An arginine stands out on one helix of this target, a DUF718 domain-containing protein from Gammaproteobacteria. Its long, positively charged side chain follows a stretch rich in acidic and hydrophobic residues, giving a binder varied chemistry to work with.

The target's sequence is: MPHMNIVKFHVNPDNIDNFLDAFKNATLNQGQISAKLVQIAENKFCSIGLWESQSAMDEAMDDMISFLDTIRHMLITISEELGVTDPASGPVLIEHN

The starting design, a 64-residue minibinder, is: SPPLTAREALRIFFKAMMNYPPGESYEELYEMAEEVKEEAEEAGDEELVRILENLIYYLEEKMQ

The two are predicted to dock like this:
Amino acid sequence: MPHMNIVKFHVNPDNIDNFLDAFKNATLNQGQISAKLVQIAENKFCSIGLWESQSAMDEAMDDMISFLDTIRHMLITISEELGVTDPASGPVLIEHN
Amino acid sequence: SPPLTAREALRIFFKAMMNYPPGESYEELYEMAEEVKEEAEEAGDEELVRILENLIYYLEEKMQ
């Protein structure tokens, strides 16, 4: 069953160009069907990954953490209670084509 | 209430990693990863054990 993960980022304005370059240069993980980065506010972005399965996404965890570590210094904390973002994921229940 | 499954614990670990302060030592994350690996071993989840072994190796490299 296809699975999606959604991560919101709050980016330091000084690092937006470098942040976008990191995503532009990234490649899909094994088992990742597609990835999109959307801008939802001036310095807030949302990455959206589509995976073949939940297991495929879990298998890529070390690669996702490694990528995050290359961009972590570009991010700012929204609040101590929320941190940077709260990632979400789930199975794709409904698809319209 | 029942204890968390190893896969649920992986999700909690990932959220902690996403929000870990920049420039902090990875020791706390390393300890969490070891705990999740123990749960995966007890559950017989060999795939998750391999995932955690890779994560632990990564964290060990960062802490050196």

Every structure and binding outcome here comes from computation, not from experiment. Each design is compared with the reference, the best design so far. Changes are always in the binder, and the first reference is the starting design, which has no dependable modelled position on the target.

What does M18E do in the binder's first helix? With the starting position uncertain, M18 has no contacts we can assign. The change is expected to hurt. The binder still fails to settle, so contacts cannot explain the result, though a charged glutamate is generally harder to bury than a methionine.

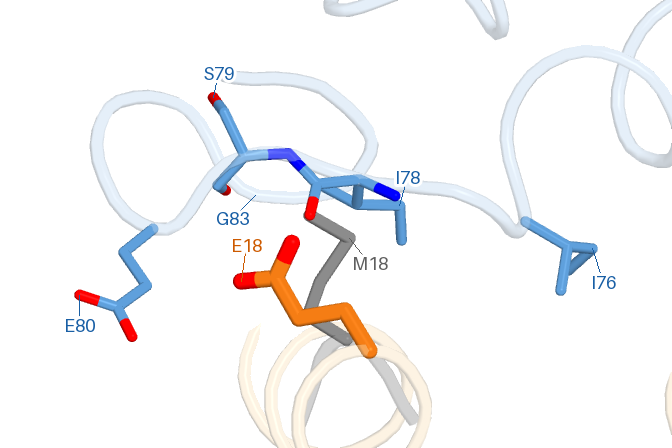
M18E near target I76, I78, S79, E80 and G83, with the old binder laid onto the new pose, the old side chain gray, the new one orange and the target's residues blue. Only one of the repeated predictions is pictured each time, with dashes for its possible hydrogen bonds; the description keeps to bonds found in a majority of the models.

How about M17L, Y20L and P21G together? M17 lies in the first helix and the other two in the loop after it, all without established partners. This combination is expected to help, and it gives the binder a defined position. L17 rests against target I65, the backbones of L17 and L20 hydrogen-bond to the target's arginine, R72, and G21 makes no lasting contact. A hydrophobic anchor beside a reshaped loop may be the reason, but no single change can take the credit. All three carry forward into the new reference.

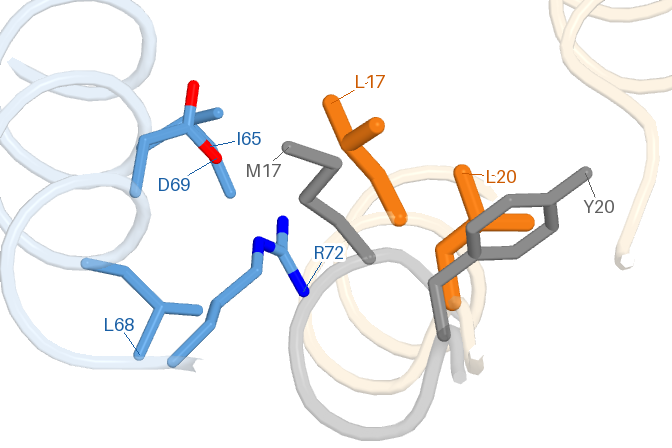
M17L and Y20L beside target I65, L68, D69 and R72.

Can position 17 take a polar side chain, as in L17Q? The leucine touches target I65 while its backbone bonds to R72. Glutamine is expected to hurt badly, and the binder loses its defined position. The likely cause is the loss of leucine's close fit against I65, which a flexible, amide-tipped chain would struggle to reproduce.

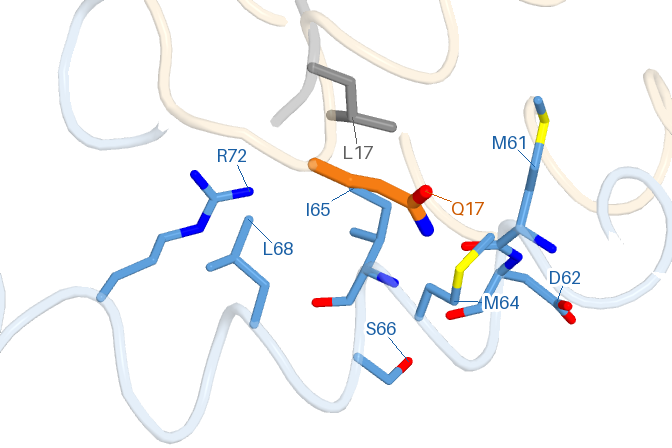
L17Q laid onto the earlier design's pose, near target M61, M64, I65, L68 and R72.

What happens with L55I in the third helix? L55 lies against target M61 and D62. Although the two side chains are isomers, the swap is expected to hurt a great deal, leaving no reliable binding arrangement. Isoleucine branches closer to the backbone, which may spoil the fit against the target or between the binder's own helices.

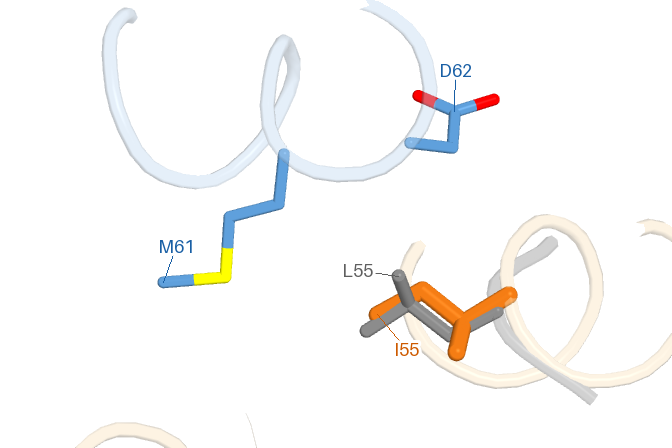
L55I beside target M61 and D62.

Does lysine stand in for arginine in R11K? R11, on the first helix, contacts target Q54 and forms a salt bridge with D58. The change is expected to hurt. K11 only grazes Q54 and S89, the salt bridge is gone, and binder E47 loses its contact with target E59. Charge alone seems insufficient here, probably because arginine's longer reach and broad tip suit D58 better.

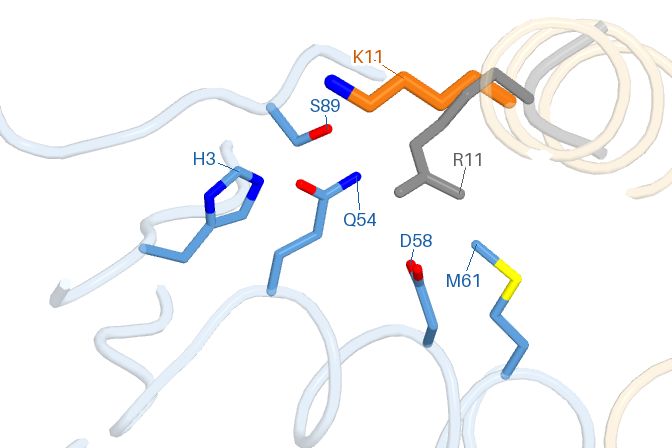
R11K with target H3, Q54, D58, M61 and S89.

What comes of removing one hydroxyl with Y58F? Binder Y58, on the third helix, lies against target I65 and D69 and hydrogen-bonds to D69. Phenylalanine is expected to hurt, and the binder's placement becomes uncertain. The ring survives but cannot make that bond, which suggests that tyrosine serves both the hydrophobic and the acidic parts of this surface.

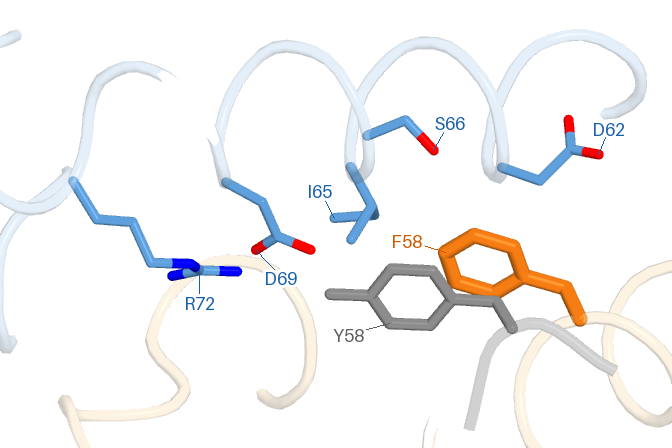
Y58F among target D62, I65, S66, D69 and R72.

Would L17I suit the first helix? The reference leucine contacts target I65 and bonds to R72 through its backbone. Isoleucine is expected to hurt, with no trustworthy arrangement emerging. It is just as hydrophobic and the same size, so the position of the branch probably matters.

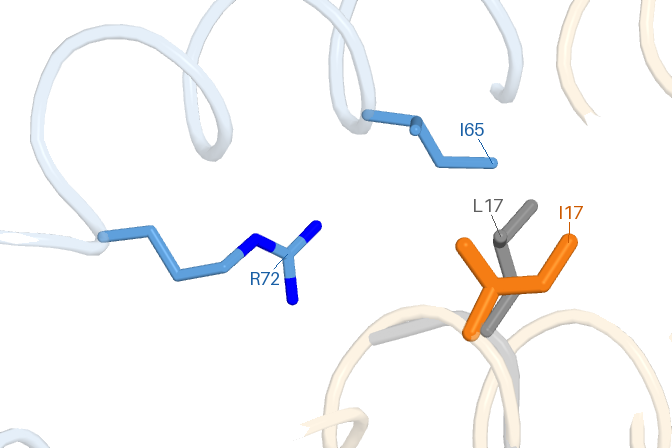
L17I next to target I65 and R72.

And L17M, which restores the starting residue? It replaces the same leucine, with its contacts to target I65 and R72. The reversal is expected to hurt severely, and the binder again has no settled position. This isolates one of the three earlier changes: with L20 and G21 in place, leucine is strongly favored over methionine, perhaps because its compact fork fits I65 better than an unbranched chain.

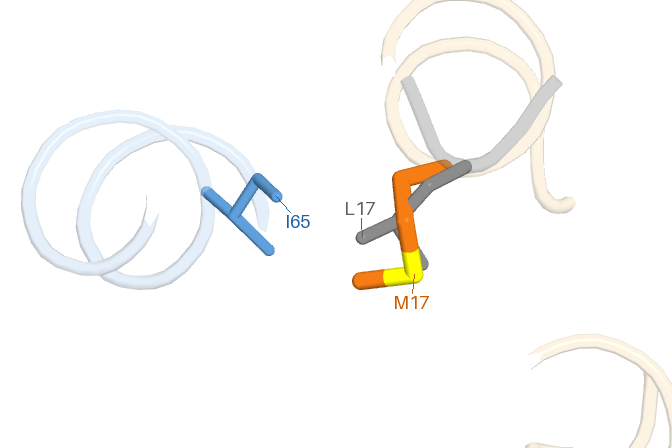
L17M next to target I65.

Can one ring replace another in F14H? F14, on the first helix, nestles against target M61, M64 and I65. Histidine is expected to hurt, and the complex can no longer be modelled with confidence. All three partners are hydrophobic, so a smaller ring with polar nitrogens is presumably a poorer match.

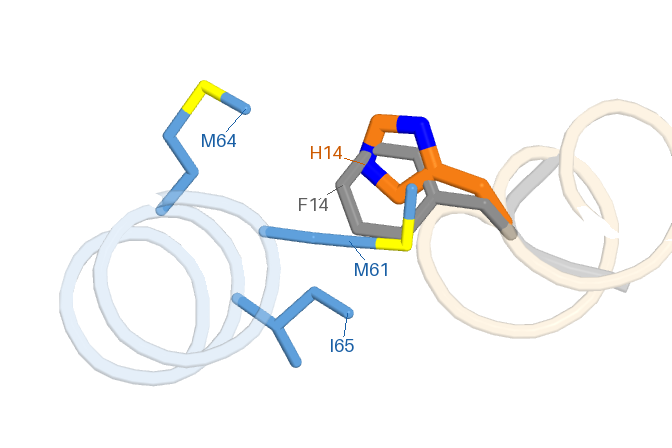
F14H facing target M61, M64 and I65.

What does N54K bring to the third helix? Binder N54 touches target D62. Lysine is expected to help greatly. K54 keeps that contact, forms salt bridges with both E59 and D62, and hydrogen-bonds to the backbone of E59. A long, positive side chain appears well suited to this pair of acids, where asparagine was short and neutral. This design becomes the reference.

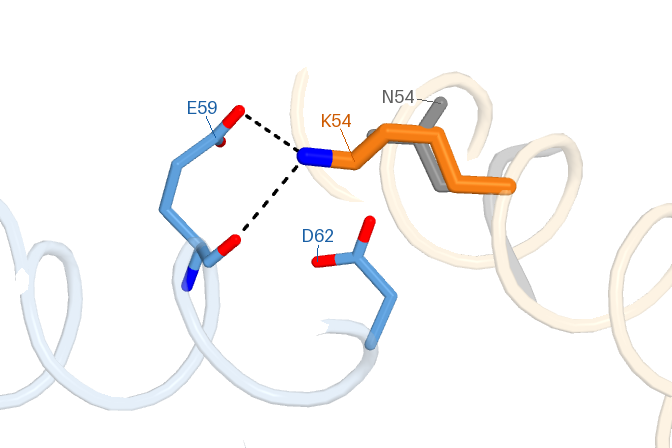
N54K with target E59 and D62.

What if N19G removes a side chain at the end of the first helix? N19 touches target G83 and hydrogen-bonds to the backbones of V84 and T85, as well as making a further bond to T85. Glycine is expected to help by a wide margin. G19 now bonds backbone to backbone with V84, binder M18 gains a backbone hydrogen bond to T85, and binder P22 comes to rest on H73. Glycine's small size and flexibility probably let the two main chains meet directly. G19 joins the reference.

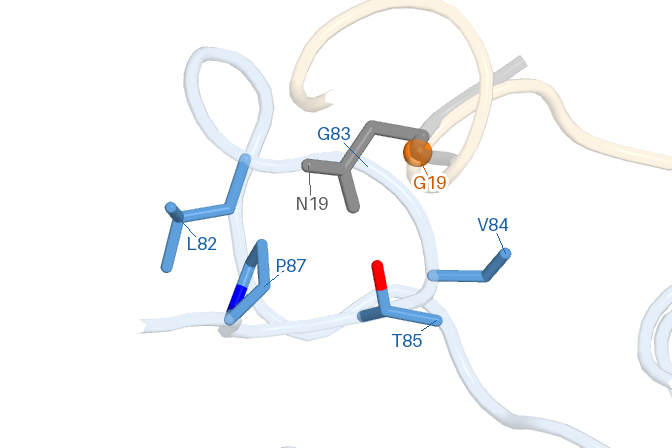
N19G beside target L82, G83, V84, T85 and P87.

How do K15H, G19A and L20P fare together? In the first helix, K15 leans on target P87 and G19 bonds to V84, while L20 in the loop bonds to R72 through its backbone. The trio is expected to hurt heavily. H15 still touches P87, but A19 and P20 trade their hydrogen bonds for simple contact with L82 and R72 respectively, and binder P22 leaves H73. An added methyl and a rigid proline may distort this turn, though their effects cannot be separated from that of K15H.

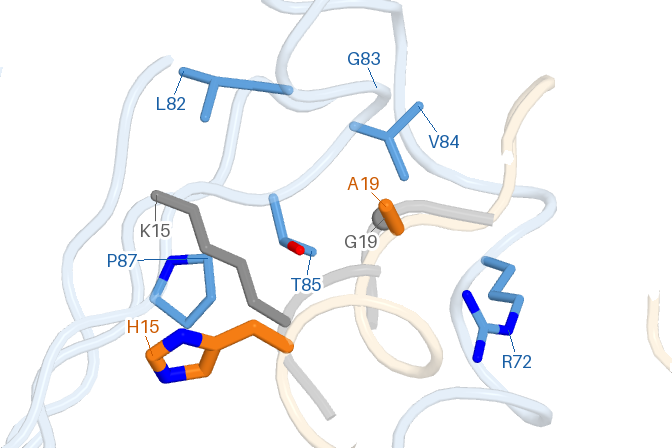
G19A and K15H near target R72, L82, G83, V84, T85 and P87.

What about L52A in the third helix? L52 has no consistent contact with the target. Even so, alanine is expected to hurt substantially, and the binder's position becomes unreliable. Interface contacts do not explain this. The leucine may support the binder's own core, holding the helices in place.

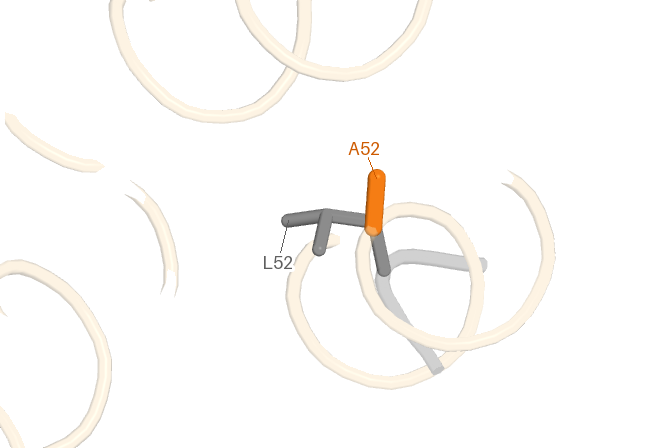
L52A laid onto the earlier design's pose, with no target residue close enough to draw.

Where do L10Y, P22D and K54E lead? L10 on the first helix touches target M61, P22 in the loop lies on R72 and H73, and K54 pairs with E59 and D62. The set is expected to hurt sharply, and no convincing complex forms in the model. A glutamate facing two acids is an obvious suspect, but the bulkier tyrosine or the lost proline could also contribute.

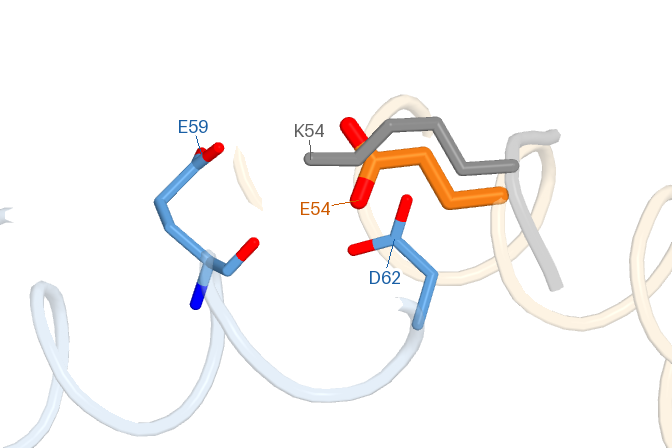
K54E laid onto the earlier design's pose, beside target E59 and D62.

Does A16K alter anything? A16 sits in the first helix without a regular partner on the target. The change is expected to make little difference. K16 finds no partner either, so the position probably points away from the interface and has room for a long side chain. The reference keeps its alanine.

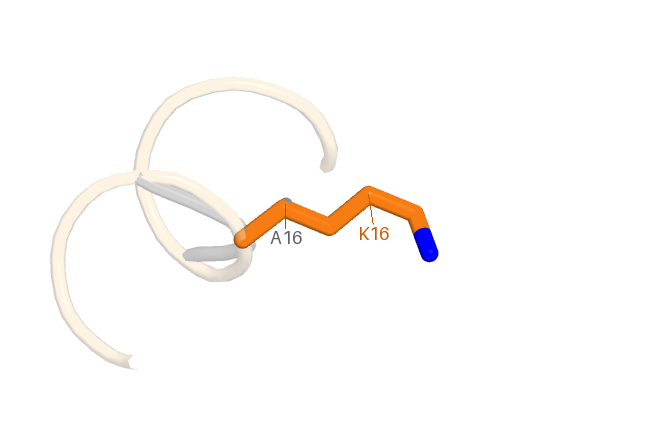
A16K, with no target residue close enough to draw.

What is the effect of F14S, L17A and E47Q? F14 contacts target M61, M64 and I65, L17 contacts I65 and R72, and E47 on the third helix sits near the like-charged E59. Together the changes are expected to hurt considerably, leaving the binder without a clear position. Shrinking two hydrophobic side chains likely outweighs any relief from removing a negative charge, although E47Q is never tested alone.

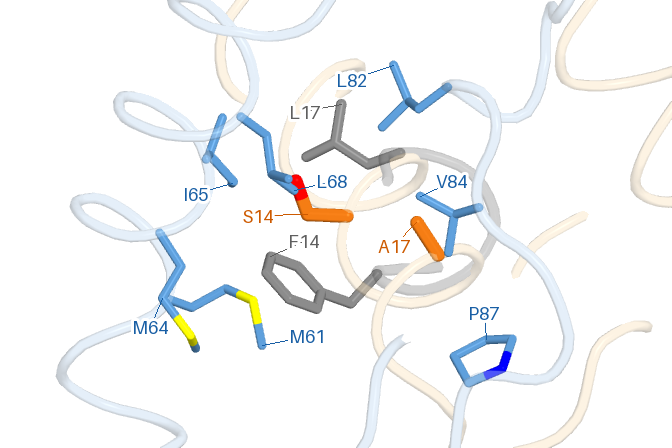
F14S and L17A near target M61, M64, I65, L68, L82, V84 and P87.

How does the binder respond to G19H, I51R and K62Y? G19 bonds to the backbone of target V84. On the third helix, I51 lies against D58 and E59, and K62 forms a salt bridge with D69. These changes are expected to hurt markedly, and the predicted position dissolves into uncertainty. Histidine may crowd the target's loop and tyrosine cannot form a salt bridge, while the effect of arginine near the two acids remains unknown.

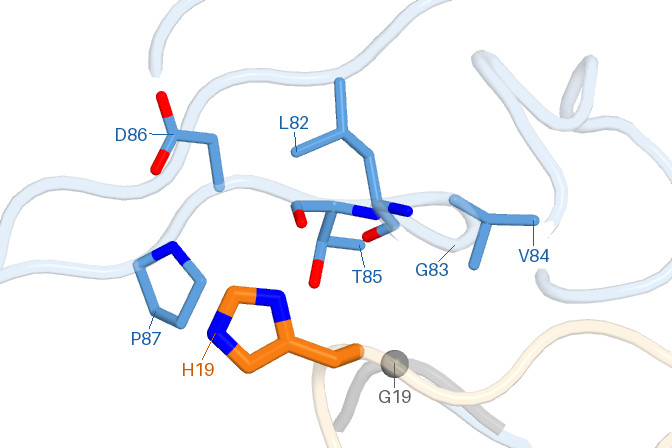
G19H beside target L82, G83, V84, T85, D86 and P87.

The best design overall is the reference established by N19G, carrying M17L, N19G, Y20L, P21G and N54K. It is predicted to bind far better than the starting design, with a confidently modelled interface.

Its sequence is: SPPLTAREALRIFFKALMGLGPGESYEELYEMAEEVKEEAEEAGDEELVRILEKLIYYLEEKMQ

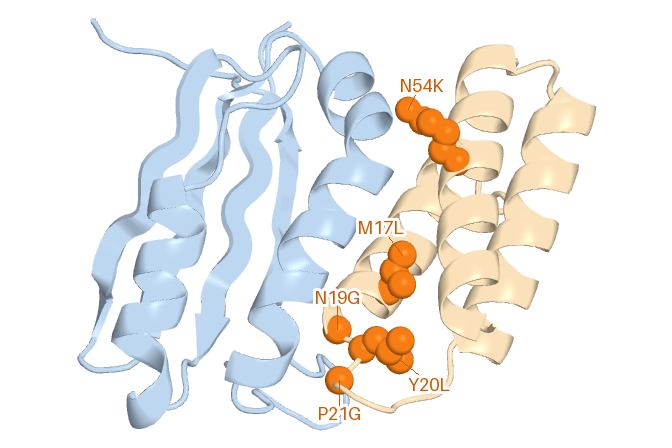
The final complex, with the target pale blue, the binder pale orange and the side chains that differ from the start as orange spheres.

For this target, the predictions favor a well-fitted hydrophobic center. Binder L10, F14, L17 and L55 cover the patch formed by target M61, M64 and I65, while M18 reaches V7, L68 and P87. Shape counts, with leucine preferred to isoleucine at both 17 and 55.

Around that center, they favor positive charges and hydrogen-bond donors facing the target's acids: binder R7 and R11 for D58, K54 for E59 and D62, and Y58 and K62 for D69. At the end of the first helix, the binder's backbone does the work. Residues 17, 18 and 20 bond to target R72, and glycine at 19 appears to let the chain meet V84 and T85.

The predictions argue against polar or small side chains in the hydrophobic center, lysine in place of R11, removing the hydroxyl of Y58 and trimming L52. Bulk at 19 and a negative charge at 54 also look unfavorable, though part of that evidence comes from combined changes.